# Side chains at the interface of a minibinder and a CYTH domain

The target is a CYTH domain-containing protein from Rhodoblastus.

Target sequence: MNVEIERKFLLRTNDWRAEVVDVERYRDGLIAETGCGKVRVRLADSFASLTVKSPATGLARHEFEYPISRSDAELMLTTMCGDMVAQKLRHRVIHEGFEWTVDVYEKRLAGIALAEIELDHEDQHIPLPPWVGAEVTGDARFHKRNMMRLSLASAAPLTVEDLLGLAFLAHA

Starting binder: PSEAEIKRAKAAAEAYYDMAKQIVENSKDLEEFGEKVGRLKSYMIGRGHGLALLYAEELLKSPEFKKMLAELEKRAKENAANQ

Folding the sequences together gives this model.
């Protein structure tokens, strides 16, 4: 079953850096998007992939990921994504036996960092590290495509503080 | 506005439309929705995204969004009936 279940968080502190076990640079480009899904190309240091994702229902979404050559991914990134290419350093972080990712965005989204953990099921209990801040799972403000769209619409850099100015969108 | 500016404004409008849908999902009734959408529009103006606001307003008139508002209104009436 190609189902991705994840939770997403802001970062309270930088203490997660002490628990990093791997770092890899990603370039993610959006090729196509409809109301029913999106197509993304990813070029990483160690692999390249083409990914089709459904919209999320709750914490879950369908995800289909296909390995592709690095040369194909480079061509897709440069010719088929326009300005919708995000760059980030993905850190793998192990805390109390659970694997987290901490993505530190670069370029247009520099200054934004988000923690994510993939779950085996929606009700899974996980110990939250002390460096984890507010949960933003399903929050449209922190969807990568929306952060890119907002950053491209103005000359000023997009910051976490700018996104937090929309705090009324969060659950009370 | 240039072709590039229009494209960027339409993309930003899609981001704001996603946020408006989130407002519908998280609001208890149409009054709360209206208040929060008003704050979203003020934010867009304050950020200099007036062109994106124009495109976002067209998306808020879409059949998809009207259906979401109808569902919110139905949910609010059901909740009131159960109190």
């Amino acid at each position: 079953m190609n189902v991705e279940i994840e939770r997403k968080f802001l970062l309270r502190t930088n203490d997660w850096r002490a628990e990093v076990v791997d770092v890899e640079r990603y370039r993610d480009g959006l090729i196509a998007e409809t109301g029913c899904g999106k197509v993304r190309v990813r070029l990483a240091d160690s692999f390249a992939s083409l990914t089709v994702k459904s919209p999320a229902t709750g914490l879950a979404r369908h995800e289909f990921e296909y390995p592709i050559s690095r040369s194909d991914a480079e061509l897709m990134l440069t010719t088929m994504c326009g300005d919708m290419v995000a760059q980030k350093l993905r850190h793998r972080v192990i805390h109390e036996g659970f694997e987290w990712t901490v993505d530190v965005y670069e370029k247009r989204l520099a200054g934004i960092a988000l923690a994510e953990i993939e779950l085996d099921h929606e009700d899974q209990h996980i110990p939250l590290p002390p460096w984890v801040g507010a949960e933003v799972t399903g929050d449209a403000r922190f969807h990568k495509r929306n952060m890119m769209r907002l950053s491209l619409a103005s000359a000023a850099p997009l910051t976490v503080e700018d996104l937090l100015g929309l705090a009324f969108l969060a659950h009370a | 506005p240039s072709e590039a500016e229009i494209k960027r404004a339409k993309a930003a409008a899609e981001a704001y439309y996603d946020m408006a849908k989130q407002i519908v999902e998280n609001s208890k009734d149409l009054e709360e929705f209206g208040e929060k959408v008003g704050r979203l529009k003020s934010y867009m103006i304050g950020r200099g995204h007036g062109l994106a606001l124009l495109y976002a307003e067209e998306l808020l008139k879409s059949p998809e969004f009207k259906k979401m508002l109808a569902e919110l209104e139905k949910r609010a009436k059901e909740n009131a009936a159960n109190q």

All structures and outcomes here are computed predictions, with no measured affinities behind them.

## The binder's loop and first helix

Is valine in place of the binder's His49 a predicted gain, loss or wash?

Result: A loss, so the starting sequence remains the working design. Valine keeps this loop against the target's Ala153 and adds Ser154, while the binder's Tyr16 leaves the target's Leu150. The site may prefer a longer or more polar side chain.

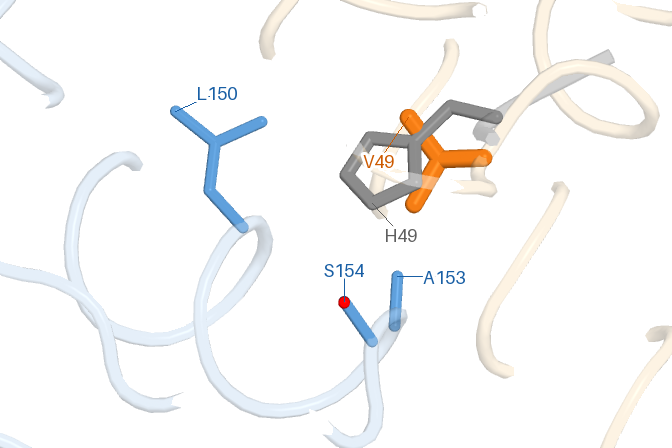
Valine in place of His49 near the target's Ala153 and Ser154, with the old side chain gray, the new one orange and target residues blue. Throughout, dashed lines are the polar contacts of just the one model drawn; the description keeps to bonds found in a majority of the models.

With histidine in place of Ala15, would the modelled binder hold on more firmly?

Result: No, far less firmly. Ala15, on the first helix, nestles against the target's Asn146, Arg149 and Leu150. The mutant cannot be placed reliably, probably because a ring does not fit there.

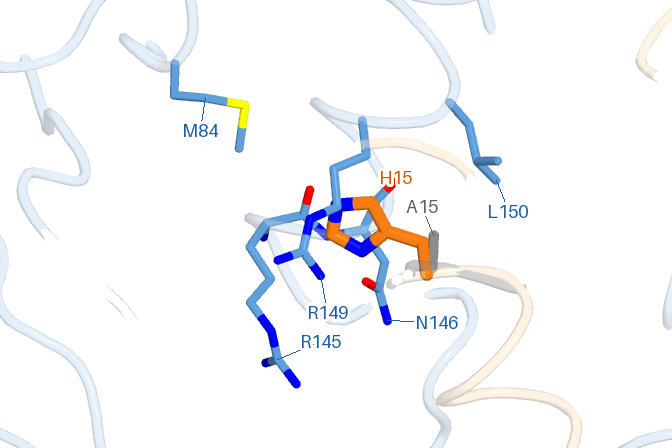
Histidine in place of Ala15, laid onto the earlier pose, near the target's Asn146, Arg149 and Leu150.

Is predicted binding better, worse or the same with valine in place of Ala11?

Result: About the same, and alanine stays. Valine keeps the contact with the target's Arg149 and reaches Leu152, while other contacts come and go. This first-helix site seems to have some spare room.

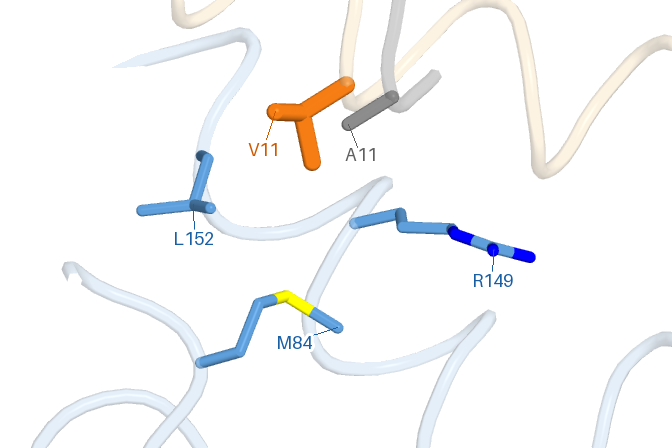
Valine in place of Ala11, near the target's Arg149 and Leu152.

Would leucine in place of Asp18 improve on the working design?

Result: No, it is a large predicted setback. From the first helix, Asp18 forms a salt bridge with the target's Arg145 and a hydrogen bond with Asn146. Leucine's side chain can make neither, and no dependable bound structure emerges.

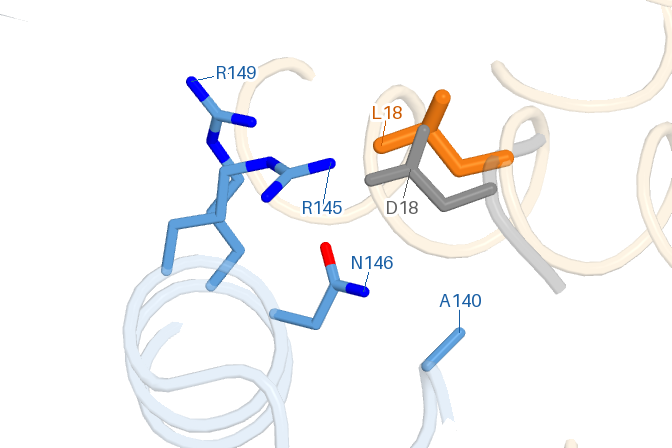
Leucine in place of Asp18, near the target's Arg145, Asn146 and Arg149.

Does glutamine in place of His49 make the modelled binder stick better?

Result: No, it fares much as before, and histidine stays. Histidine rests on the target's Ala153, whereas glutamine only grazes Ala153 and Ser154. Since valine touches both and fares worse, polar character may count for more than close packing here.

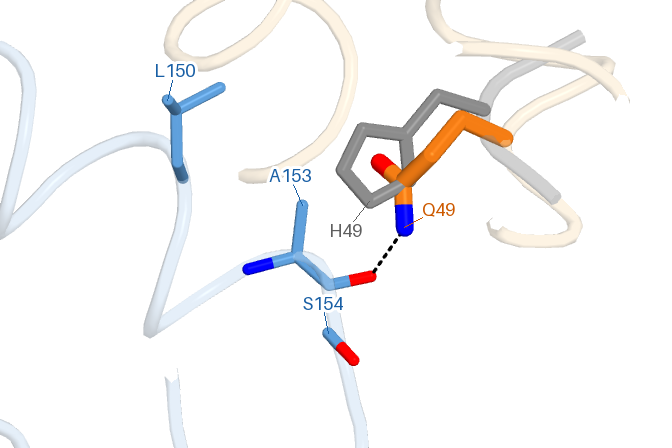
Glutamine in place of His49, near the target's Ala153 and Ser154.

Would aspartate in place of Glu14 disrupt predicted binding?

Result: No, it looks undisturbed, and the working design stands. The shorter acid hardly reaches the target's Arg149, which glutamate lies against, so this first-helix contact appears to contribute little.

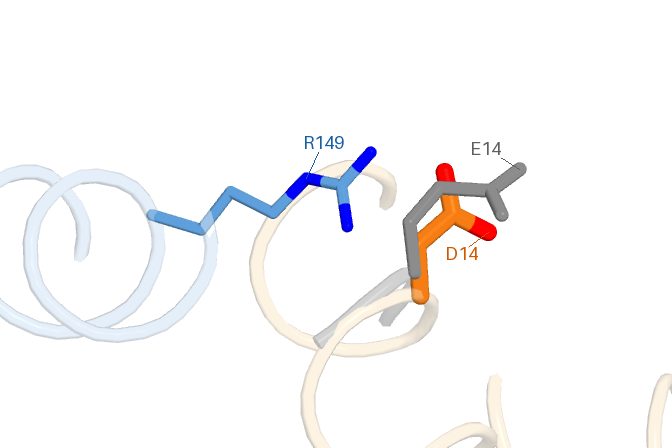
Aspartate in place of Glu14, near the target's Arg149.

## Along the first helix

Is histidine in place of Arg8 a predicted gain, loss or wash?

Result: A gain, and this mutant becomes the working design. Arginine only leans on the target's Leu152. Histidine keeps that contact and adds hydrogen bonds to the target's Asp83 and the Leu152 backbone. Its compact ring, with two nitrogens, seems well placed to link the two.

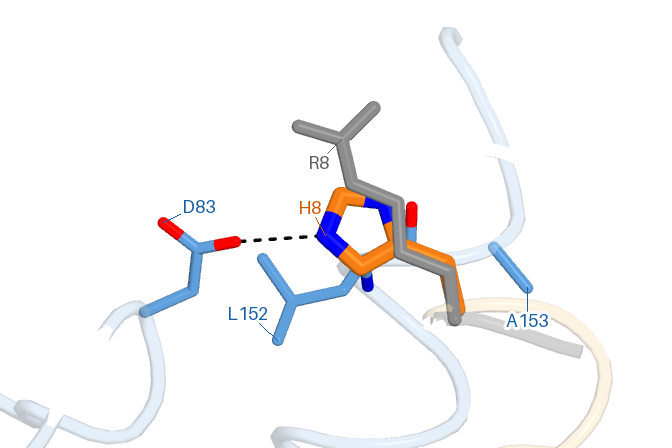
Histidine in place of Arg8, near the target's Asp83 and Leu152.

Would proline in place of Glu14 give a firmer predicted hold?

Result: No, a much weaker one. Proline still touches the target's Arg149, but the binder's His8 loses both hydrogen bonds and its Ala11 leaves Arg149. Proline lacks the backbone hydrogen a helix relies on, so it probably distorts this stretch in a way aspartate does not.

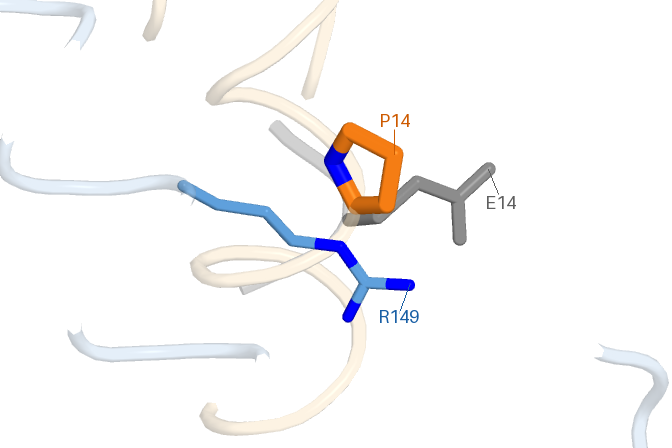
Proline in place of Glu14, near the target's Arg149.

With arginine in place of Ile23, is predicted binding better, worse or the same?

Result: Far worse. Isoleucine sits against the target's Leu169, while arginine merely brushes Ala167 and Ala170. The binder's Met19, Gln22 and Asn26 also lose their contacts with Leu169. A long, charged side chain seems ill suited to this nonpolar spot.

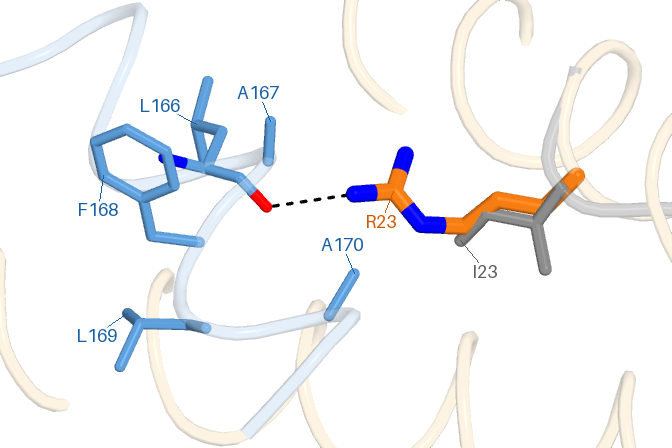
Arginine in place of Ile23, near the target's Ala167, Leu169 and Ala170.

Would phenylalanine in place of Met19 improve on the working design?

Result: Yes, it is a predicted improvement, and it joins His8 in the working design. Phenylalanine keeps methionine's contacts with the target's Arg141, Leu166 and Leu169 and adds Ala140, Asn146 and Leu150. The broad ring likely fills this leucine-lined pocket more completely. The binder's Gln22 also gains a hydrogen bond to the target's Asp139.

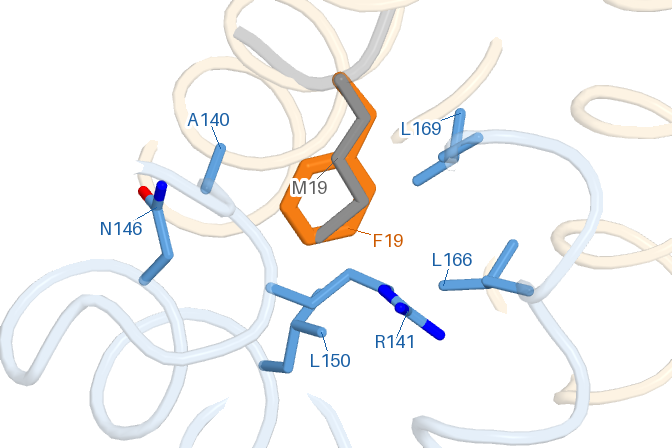
Phenylalanine in place of Met19, among the target's Ala140, Arg141, Asn146, Leu150, Leu166 and Leu169.

Does lysine in place of Gln22 make the binder stick better?

Result: No, predicted binding worsens. Glutamine hydrogen-bonds to the target's Asp139 and the backbones of Ala140 and Leu169. Lysine only rests on Ala140, and the binder's Asn26 loses the target's Leu169 and His171. An amide can both donate and accept hydrogen bonds, which may explain why lysine, only a donor, cannot replace it.

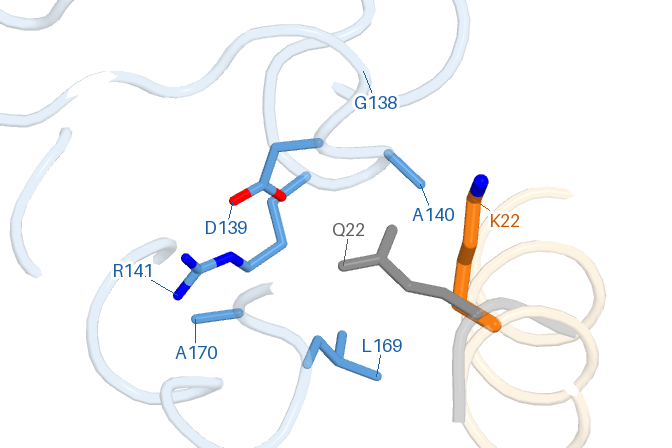
Lysine in place of Gln22, near the target's Asp139, Ala140 and Leu169.

## Across both helices

Would leucine in place of Tyr43 disrupt predicted binding?

Result: Yes, severely. From the second helix, tyrosine lies against the target's Gly165 and Leu166 and hydrogen-bonds to the Asp162 backbone. Leucine keeps only Leu166, and the binder's Arg47 and His49 lose their hydrogen bonds to the target's Ser154. Both the ring's reach and its hydroxyl probably matter.

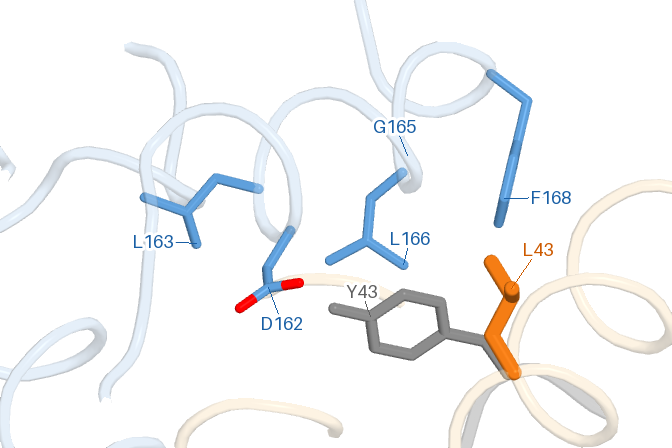
Leucine in place of Tyr43, near the target's Asp162, Gly165 and Leu166.

Is glutamate in place of Ala12 a predicted gain, loss or wash?

Result: A loss. Alanine just skims the target's Arg149, Leu150 and Ala153. Glutamate presses on Ala153 without forming a salt bridge, and farther along the first helix Gln22 and Asn26 lose hydrogen bonds to the target's Leu169 backbone. The extra bulk may shift the helix.

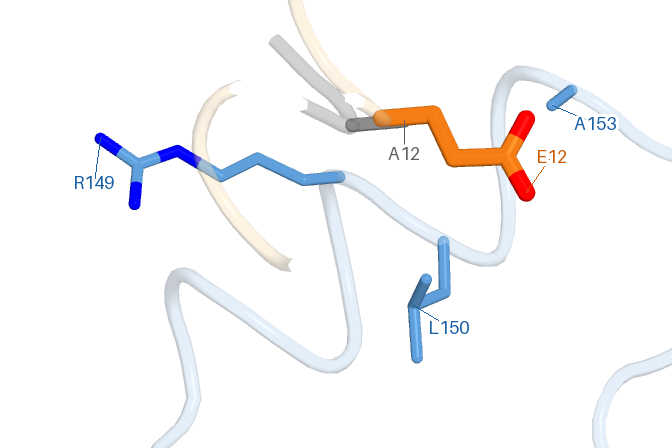
Glutamate in place of Ala12, near the target's Arg149, Leu150 and Ala153.

With lysine in place of Arg47, would the modelled binder grip more firmly?

Result: No, about as firmly as before, and arginine stays. Lysine loses the hydrogen bond to the target's Ser154 but keeps the salt bridge with Asp162, suggesting that positive charge is what this second-helix position needs.

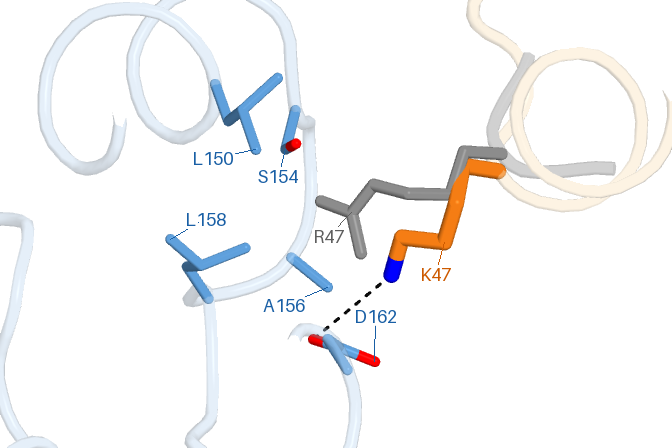
Lysine in place of Arg47, near the target's Ser154 and Asp162.

Is predicted binding better, worse or the same with glycine in place of Asp18?

Result: Worse. In the working design, Asp18 pairs with the target's Arg145 and Arg149 and hydrogen-bonds to Asn146. Glycine makes no lasting contact, and new backbone hydrogen bonds from the binder's Arg47 to the target's Ala156 and Pro157 apparently do not compensate.

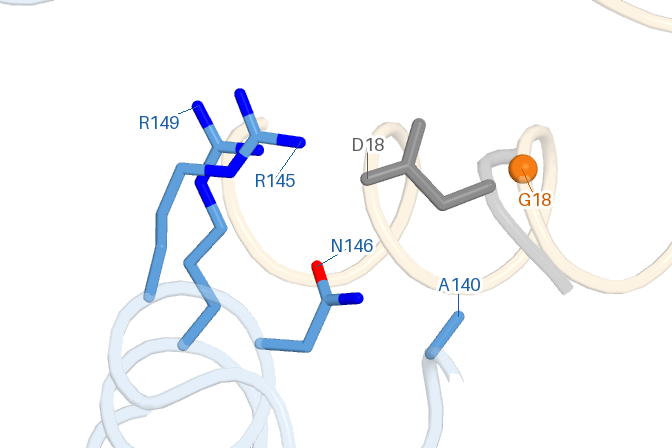
Glycine in place of Asp18, near the target's Arg145, Asn146 and Arg149.

Would asparagine in place of Asp18 improve on the working design?

Result: No, it is a major predicted setback. Asparagine has nearly the same shape and keeps the hydrogen bond to the target's Asn146, but loses both salt bridges. Together with leucine and glycine, it points to a need for negative charge. The contacts do not explain why it fares worse than glycine.

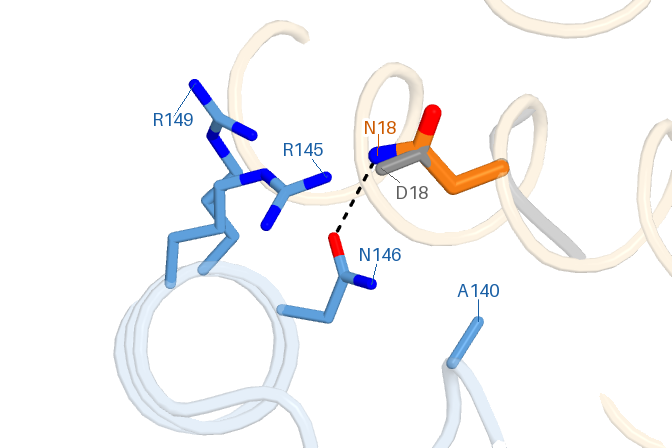
Asparagine in place of Asp18, near the target's Arg145, Asn146 and Arg149.

Does valine in place of Ile23 make the binder stick better?

Result: No, predicted binding weakens. Valine still meets the target's Leu169, though the binder's distant His49 loses its hydrogen bond to the target's Ser154. The contacts offer no clear cause, but the smaller side chain may cover Leu169 less well.

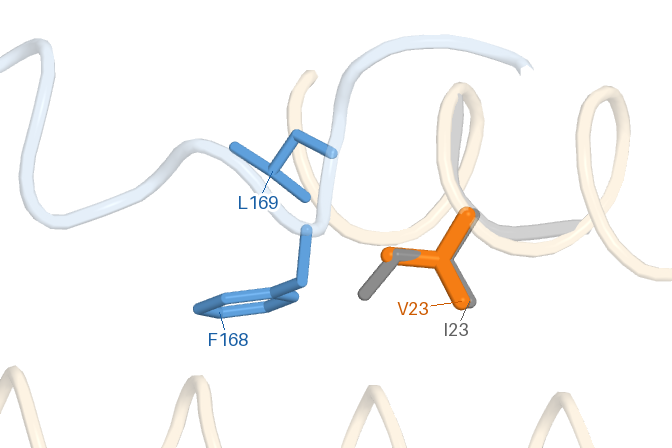
Valine in place of Ile23, near the target's Phe168 and Leu169.

## The whole interface

The best design carries histidine in place of Arg8 and phenylalanine in place of Met19, and is predicted to bind far better than the start.

Final binder: PSEAEIKHAKAAAEAYYDFAKQIVENSKDLEEFGEKVGRLKSYMIGRGHGLALLYAEELLKSPEFKKMLAELEKRAKENAANQ

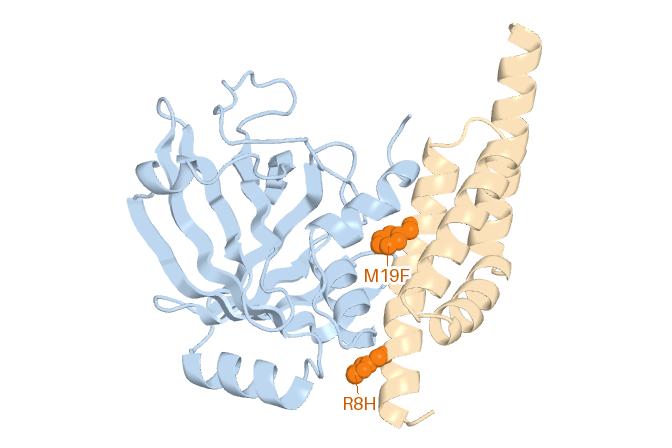
The final complex, with the target pale blue, the binder pale orange and the changed side chains, His8 and Phe19, as orange spheres.

On the binder's first helix, the predictions favor an aromatic ring at position 19 among the target's leucines, and isoleucine at 23 against its Leu169. Around these, they favor histidine at 8 for the target's Asp83 and Leu152, negative charge at 18 for its Arg145 and Arg149, and glutamine at 22 for its Asp139 and nearby backbone. Binder positions 12 and 15 do best as alanine, while 11 and 14 accept modest changes.

On the second helix and loop, they favor tyrosine at 43 over the target's Gly165 and Leu166, positive charge at 47 for its Asp162, and a polar side chain at 49 near its Ser154. The binder's Lys36, Arg39 and Leu40 flank the target's Phe168 but are untested.

In the binder, the predictions argue most strongly against proline at 14, bulk at 15, removing the charge at 18, adding one at 23, and giving up the tyrosine at 43.